# Editing a minibinder against a bacterial VapC toxin

The target was a bacterial VapC family toxin from a type II toxin-antitoxin system: MNILLDTHIILWSAAEEERISKRAIIEIESPANTLWYSPVSVWEILVLAEKGRIQIGPLHEKAVREMFKKLPLKEAALNTEVAVQSRLIDLPHQDPADRFLAATAVVYGFTMLTADKRILEARSFSTMPAVD

The starting design was an 87-residue minibinder: MDKKEYKKQKKIIPILKVFYFLLNFDPEKLLKFLEEQVAKSGNPKGPEILKKIRKLLERIDDDDGYDEALEEIFSDEDFDDIFDNDQ

This is the structural model for those sequences.
């Protein structure tokens, strides 16, 4: 299946693997699945670094670029349909990053791997829980 | 997916951890993590790869040393081999 990783799942995989369920780790590591990321997640990681919530500093954008270049993750490019769907998708919250990620999953037909209960309860697109 | 990507996906978690330790400038945790992976893998190239990484990390004093370490670690075709747990 095609799995879109939530930004937090990327970060937890690196820093706090114990927060991710064993079932979700099996799916992430399974070659039967194709893993995708959004440029929105790259943007979120850089924002968190600027705010000091992760310790990569402003001079390490090269390291973030190399990370996404070297990992077995495919880029789900932003486009007009994703932007339109980010405003139309039936989700209860207003976080723009979450709406863009969900919209990406809808437009591309991906399963979104997430711990956000509000996204997991949505019935408009495919989701997979990252936690027990 | 080609066979190299196939093998890399099985190793995605340890590769992400390496990036995390490099991004945080935590060479002691990185070396400890890599030593554990080399011990698990039994890969005959593992000890040499680890020795090379130790030398690179000892030279990280500034941004130039950091960039050199990133390029050297992630351009090495044998780097991923230290994460082969099933071999």
């Amino acid at each position: 299946m095609n799995i879109l990783l939530d930004t937090h799942i990327i970060l937890w995989s690196a820093a706090e693997e114990e927060r991710i369920s064993k079932r979700a780790i099996i799916e992430i590591e399974s070659p039967a699945n194709t893993l995708w990321y959004s440029p929105v997640s790259v943007w979120e990681i850089l924002v968190l670094a600027e705010k000091g919530r992760i310790q990569i500093g402003p001079l390490h954008e090269k390291a973030v670029r190399e990370m996404f270049k070297k990992l077995p993750l495919k880029e789900a490019a932003l486009n007009t349909e994703v932007a339109v769907q980010s405003r139309l998708i039936d989700l209860p919250h207003q976080d723009p990053a979450d709406r863009f990620l969900a919209a990406t999953a809808v437009v591309y037909g991906f399963t979104m791997l997430t711990a956000d209960k509000r996204i997991l309860e949505a019935r408009s697109f495919s989701t997979m829980p990252a936690v027990d | 997916m080609d066979k190299k990507e196939y093998k890399k996906q099985k190793k995605i978690i340890p590769i992400l951890k390496v990036f995390y330790f490099l991004l945080n400038f935590d060479p002691e945790k990185l070396l400890k993590f890599l030593e554990e992976q080399v011990a698990k893998s039994g890969n005959p190239k593992g000890p040499e790869i680890l020795k090379k990484i130790r030398k690179l990390l000892e030279r990280i004093d500034d941004d130039d040393g950091y960039d050199e370490a990133l390029e050297e670690i992630f351009s090495d075709e044998d780097f991923d081999d230290i994460f082969d747990n099933d071999q």

Binder helix 1 lay across a largely nonpolar surface that included target Ala14, Ile25, Met67, Leu71 and Pro72, reaching from the target loop around Pro31 to the loop around Gln55. Binder helix 4 met the target helix carrying Lys62 and Lys70. Every effect on binding described here, like every structure, came from computation rather than experiment. Each mutant was made from the best design so far, and all edits were to binder residues.

## Along helix 1 and its flanks

The first mutant, Leu23Ile + Asp63Glu, came out about level with the starting design in the prediction. On helix 1, Ile23 kept leucine's contacts with target Ile56 and Ala63 and added a hydrogen bond between its backbone and that of target Gly57. On helix 4, the longer Glu63 rested against target Leu59, which aspartate had only grazed. These additions brought no net gain, and neither edit was kept.

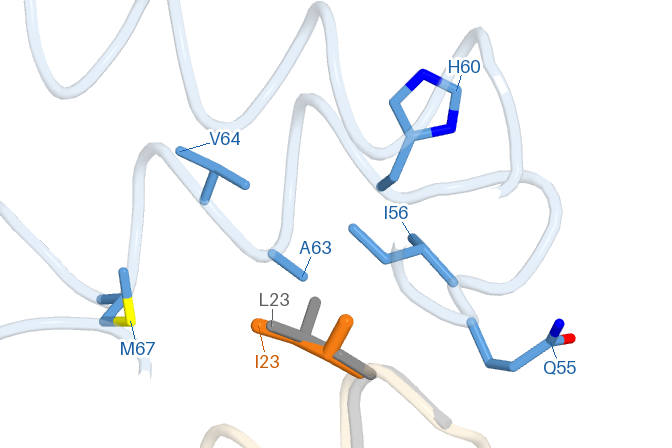
Leu23Ile is shown with the old side chain in gray, the new one in orange and target residues, including Ile56, Ala63 and Met67, in blue. Dashes in these pictures mark polar contacts in a single prediction; a bond that most other predictions lack is treated as absent in the text.

Gln9Ala + Phe19Ala was predicted to diminish binding and was dropped. Binder Gln9 had hydrogen-bonded to the backbone of target Ile28, Ser30 and Asn33, while binder Phe19 had covered target Glu66, Met67 and Lys70. Alanine offers neither an amide nor a broad nonpolar face, which plausibly explained the loss. However, the mutant could not be placed reliably on the target, so its contacts were unknown, as was each edit's share of the harm.

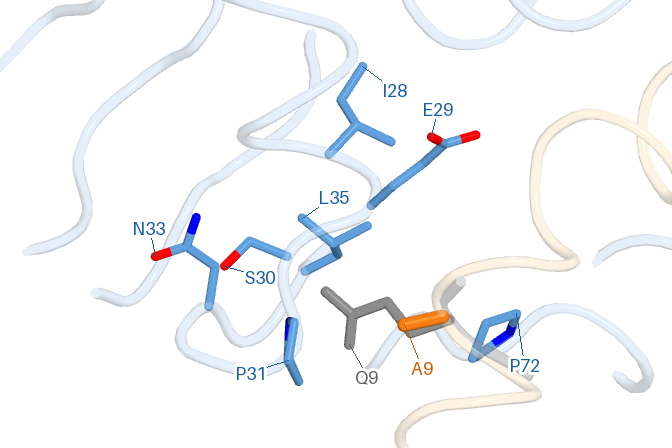
Gln9Ala is shown with the target segment from Ile28 to Pro31, along with Asn33, Leu35 and Pro72.

For Glu5Phe, the predicted effect was neutral. Glu5, near the start of binder helix 1, had no lasting contact, whereas the new ring lay against target Pro72 and Lys74. Touching more surface at this edge was not enough, and the starting design remained the best design so far.

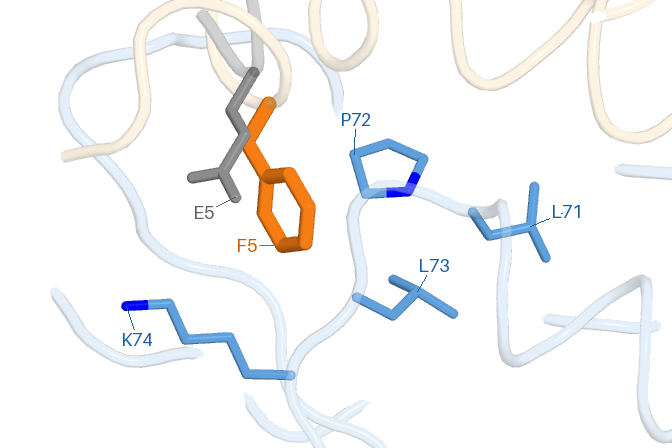
Glu5Phe appears beside target Leu71, Pro72, Leu73 and Lys74.

Asn24Thr was predicted to boost binding and was carried forward. At the far end of helix 1, both the old and new side chains touched target Gln55, but neighboring binder Leu23 gained a contact with target His60. The compact, branched threonine may have let this end of the helix settle differently.

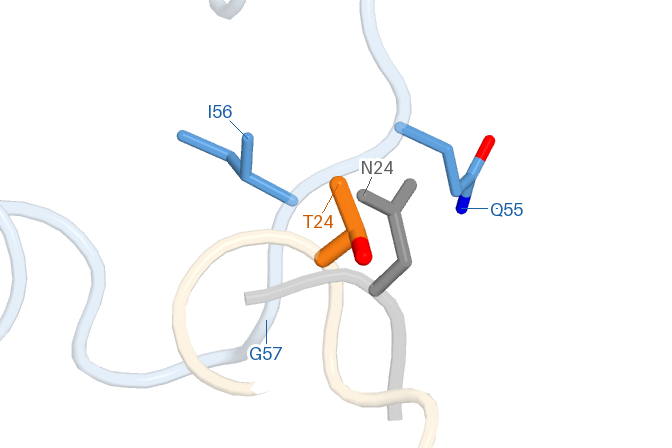
Asn24Thr is shown next to target Gln55, Ile56 and Gly57.

## Helix 4 and the nonpolar center

Ser75Asp left predicted binding essentially unchanged and was not retained. Ser75, in the binder loop after helix 4, had no steady partner, while aspartate formed a salt bridge with target Lys70. Exposed charge pairs often yield little because water already stabilizes both charges, and that may have applied here.

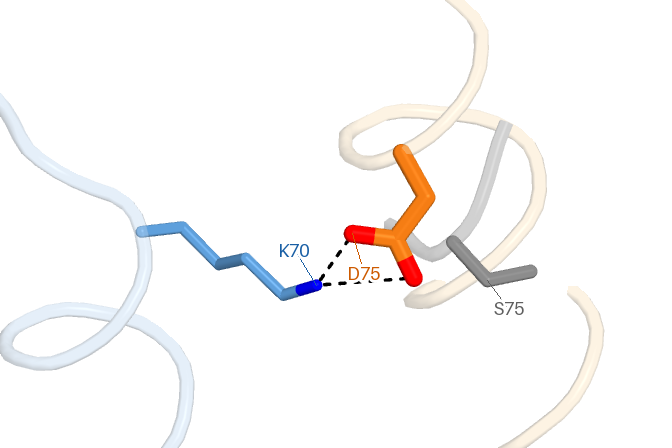
Ser75Asp is shown with target Lys70, with the old binder laid onto the new pose.

Leu16Phe + Tyr66Phe came out far ahead in the prediction and became the best design so far. In the middle of helix 1, Leu16 had touched target Ala14 and Leu71. The larger Phe16 also reached target Ile10 and Ser13, suggesting that it filled space left by leucine. On helix 4, Tyr66 had touched only target Leu59, whereas Phe66 added target Lys62, Ala63 and Glu66. Without a hydroxyl to satisfy, the ring could perhaps lie closer to the carbon portions of those side chains.

Other binder residues adjusted too. Ile12 traded target Leu73 for Glu29 and Leu71, Lys17 left target Ala14, and the backbone of binder Asp63 hydrogen-bonded to target Lys62. Since the edits arrived together, neither could take sole credit.

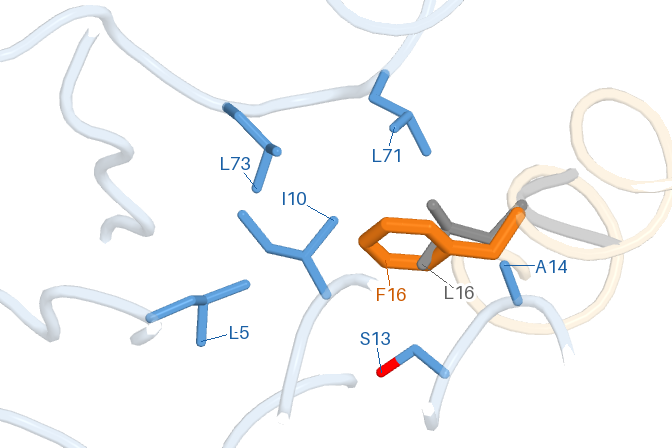
Leu16Phe is shown among target Leu5, Ile10, Ser13, Ala14, Leu71 and Leu73.

Phe66Lys + Asp67Glu was expected to hurt greatly and was discarded. Binder Lys66 only brushed target Leu59, giving up the ring's broad contact. Binder Glu67 preserved aspartate's salt bridge with target Lys62 and also leaned on target Leu59. Contacts shifted along helix 1 as well, with binder Thr24 leaving target Gln55. Exchanging a nonpolar ring for a flexible, charged chain seemed the likelier cause, although it was not tested alone.

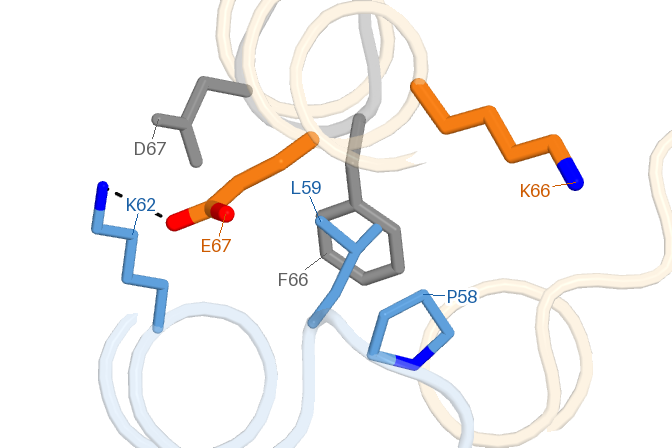
Phe66Lys + Asp67Glu is shown near target Pro58, Leu59 and Lys62, with the old binder overlaid on the new pose.

The mutant Phe16Leu + Leu70Gln was much less likely to bind, by the model, and was set aside. Restoring leucine at binder position 16 gave up target Ile10 and Ser13, and the adjustments at binder Ile12, Lys17 and Asp63 reversed. On helix 4, Leu70 had rested on target Glu66, but polar Gln70 hardly reached it or target Lys70. The reversal suggested that Phe16 helped seat the wider interface, though glutamine could also have contributed to the loss.

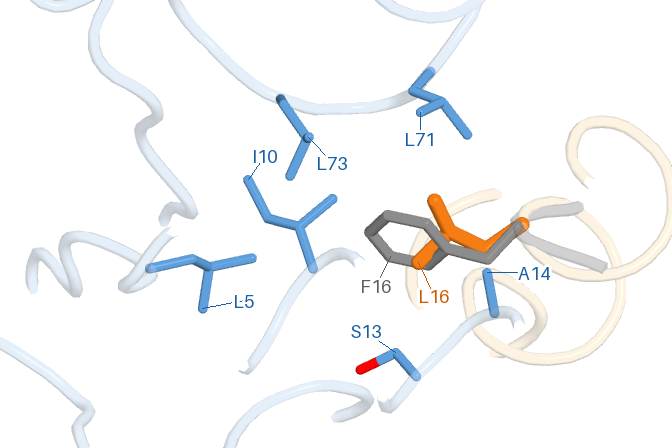
Phe16Leu appears with target residues including Ile10, Ser13, Ala14 and Leu71.

With Asp63Glu + Phe66Met, the predicted effect was strongly negative, so both edits were dropped. Binder Asp63 had by now engaged target Lys62 through packing, a salt bridge and a backbone hydrogen bond, while Glu63 merely skimmed target Leu59. Binder Met66 retained Leu59 but lost target Lys62, Ala63 and Glu66. Nonpolar character was apparently insufficient to reproduce the ring's fit, although either edit might have caused much of the decline.

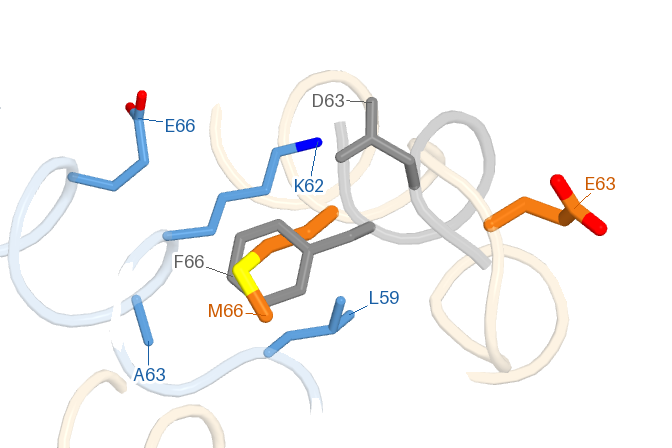
Asp63Glu + Phe66Met is shown beside target Leu59, Lys62, Ala63 and Glu66.

## The target's Pro31 loop and the binder's scaffold

Ile12Leu fell far behind in the prediction and was rejected. On helix 1, Ile12 had spanned target Ile28, Glu29, Leu71 and Pro72, of which leucine kept only Ile28 and Pro72. Binder Lys10 also lost target Pro31, although binder Lys17 regained target Ala14. Isoleucine and leucine are the same size but branch at different carbons, so shape appeared to matter here.

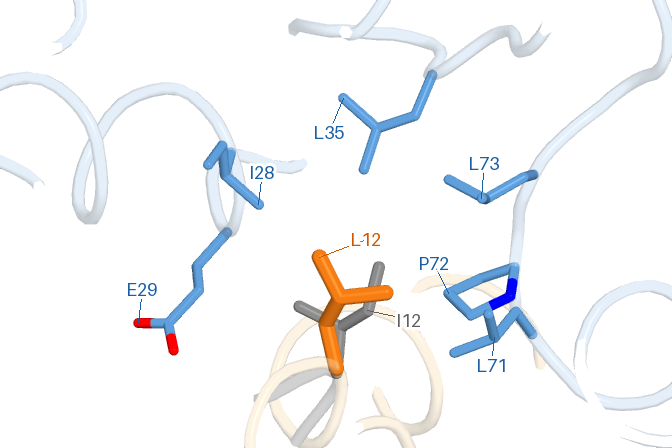
Ile12Leu is shown among target residues including Ile28, Glu29, Leu71 and Pro72.

Lys29Gly was expected to help, and it joined the best design so far. This position lay in binder helix 2, where neither lysine nor glycine made a lasting contact with the target. The contacts did not explain the gain.

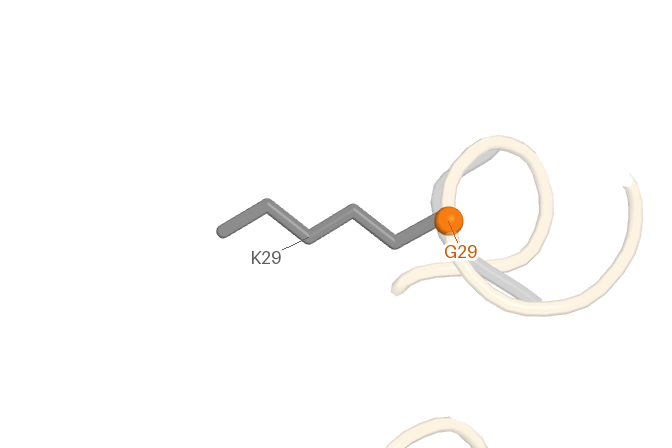
Lys29Gly is shown with no target residue close enough to be drawn.

Lys10Tyr was predicted to diminish binding sharply and was not kept. Binder Lys10 had lain against target Pro31, whereas tyrosine only grazed target Glu29. Binder residues 11 to 13 gained contacts with that glutamate, but binder Met1 and Tyr6 left target Pro31, and binder Gln9 lost its hydrogen bond to target Ile28. The bulky ring may have disturbed how the start of helix 1 met the loop.

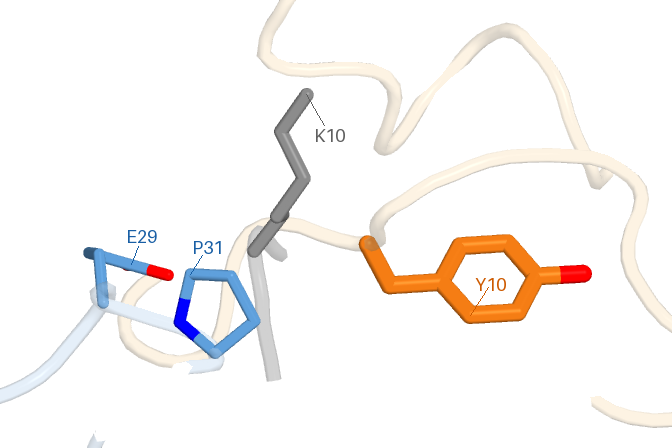
Lys10Tyr appears near target Glu29 and Pro31.

## Both ends of helix 1 and the face of helix 4

Leu23Ile, this time alone, was predicted to boost binding and was carried forward. Both side chains allowed the backbone hydrogen bond with target Gly57, but isoleucine exchanged leucine's contact with target His60 for target Ala63, Val64 and Met67, a nonpolar patch that probably suited it. In the first mutant, isoleucine had not packed against Val64 or Met67. Either the different background or the accompanying Asp63Glu could have accounted for that neutral result.

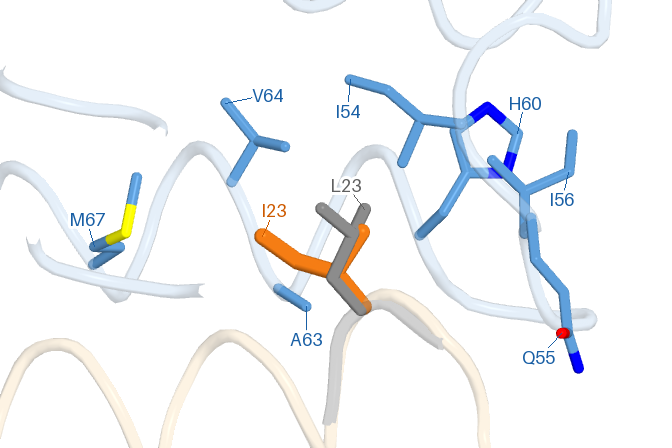
Leu23Ile is shown with target residues including His60, Ala63, Val64 and Met67.

Lys10Arg was about as likely to bind as the best design so far, by the model, so lysine stayed. Arginine preserved the contact with target Pro31. Taken with the tyrosine result, this suggested that the position suited a long, flexible, positively charged side chain.

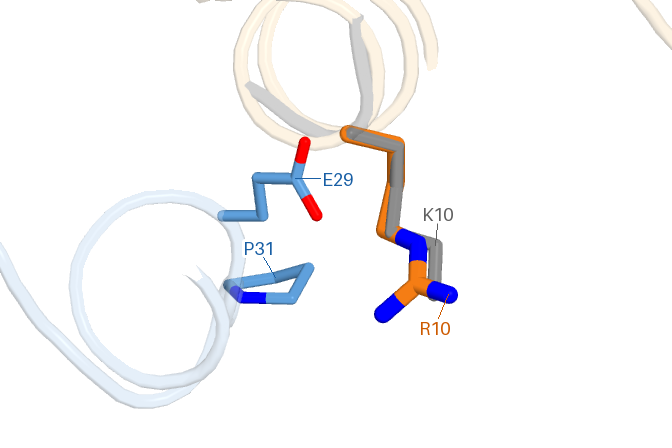
Lys10Arg is shown beside target Glu29 and Pro31.

Leu70Ile made no appreciable difference to the prediction and was not adopted. Binder Leu70 had pressed against target Glu66 and Lys70, which isoleucine scarcely touched. This packing therefore seemed dispensable, indirectly pointing to position 16 as the main source of harm in Phe16Leu + Leu70Gln.

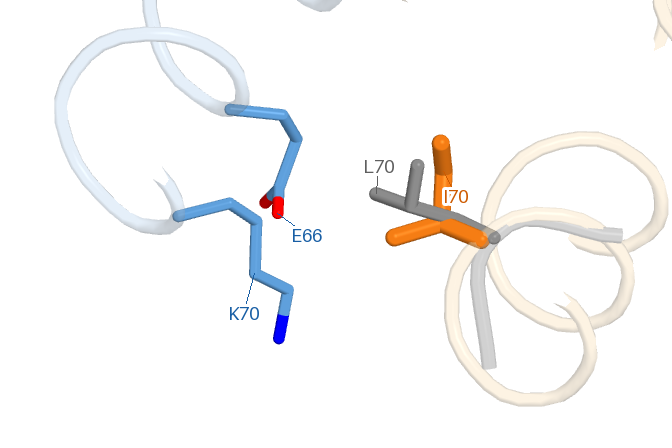
Leu70Ile appears with target Glu66 and Lys70.

Asp63Glu + Ser75Asp came out behind in the prediction and was dropped. Binder Glu63 lay on target Leu59, abandoning aspartate's salt bridge and backbone hydrogen bond with target Lys62. Binder Asp75 again paired with target Lys70. Elsewhere, binder Lys8 gained a hydrogen bond to that lysine's backbone, and binder Gln9 lost target Pro72. Asp63Glu was the likelier cause, since Ser75Asp alone had been neutral, though in an earlier design. Glutamate may have been tolerated in the first mutant because Asp63 had not yet engaged target Lys62.

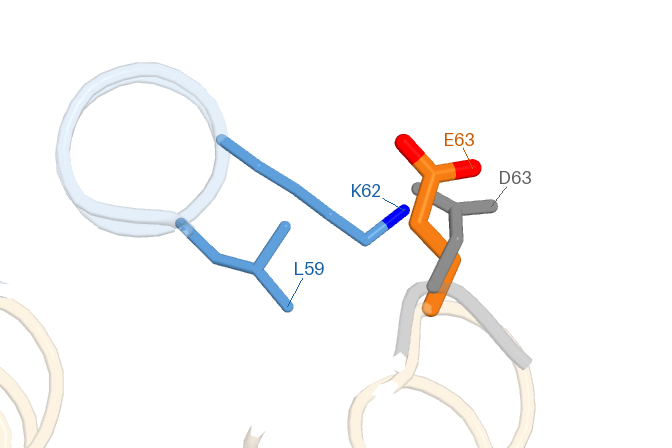
Asp63Glu is shown next to target Leu59 and Lys62.

## The whole interface

The best design overall carried Leu16Phe + Leu23Ile + Asn24Thr + Lys29Gly + Tyr66Phe and came out far ahead of the starting design in the prediction, with a confidently modelled interface.

Its sequence was: MDKKEYKKQKKIIPIFKVFYFLITFDPEGLLKFLEEQVAKSGNPKGPEILKKIRKLLERIDDDDGFDEALEEIFSDEDFDDIFDNDQ

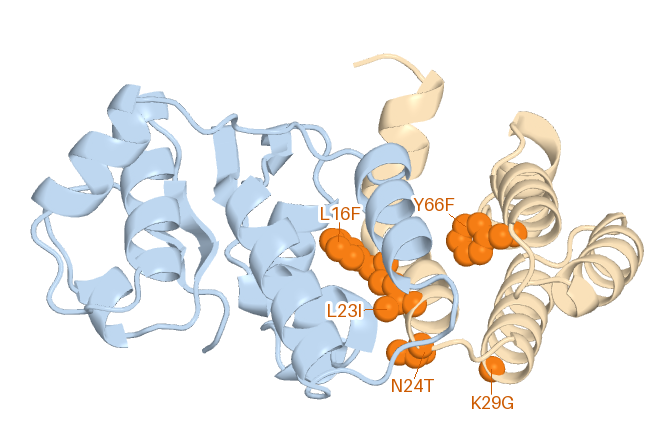
The final complex is shown with the target in pale blue, the binder in pale orange and side chains that differ from the start as orange spheres.

The predictions favored a closely fitted nonpolar face on binder helix 1: Ile12 between target Ile28 and Leu71, Phe16 reaching target Ile10 and Ala14, and Ile23 against target Ala63, Val64 and Met67, followed by threonine at position 24. They also favored keeping binder Gln9 for the target's loop backbone and Phe19 over target Met67, although these were only tested together. Binder position 10 did best with lysine or arginine beside target Pro31. On helix 4, the preferred combination was Phe66 against target Leu59 and Ala63 with the short, acidic Asp63 at target Lys62. Glycine at binder position 29 was favored for reasons the contacts left open.

By the model, the changes to avoid were leucine at binder position 12 and tyrosine at 10 and, on the weaker evidence of paired edits, removing the rings at 16 or 66 or lengthening Asp63. Extra edge contacts from positions 5 and 75 offered no predicted benefit.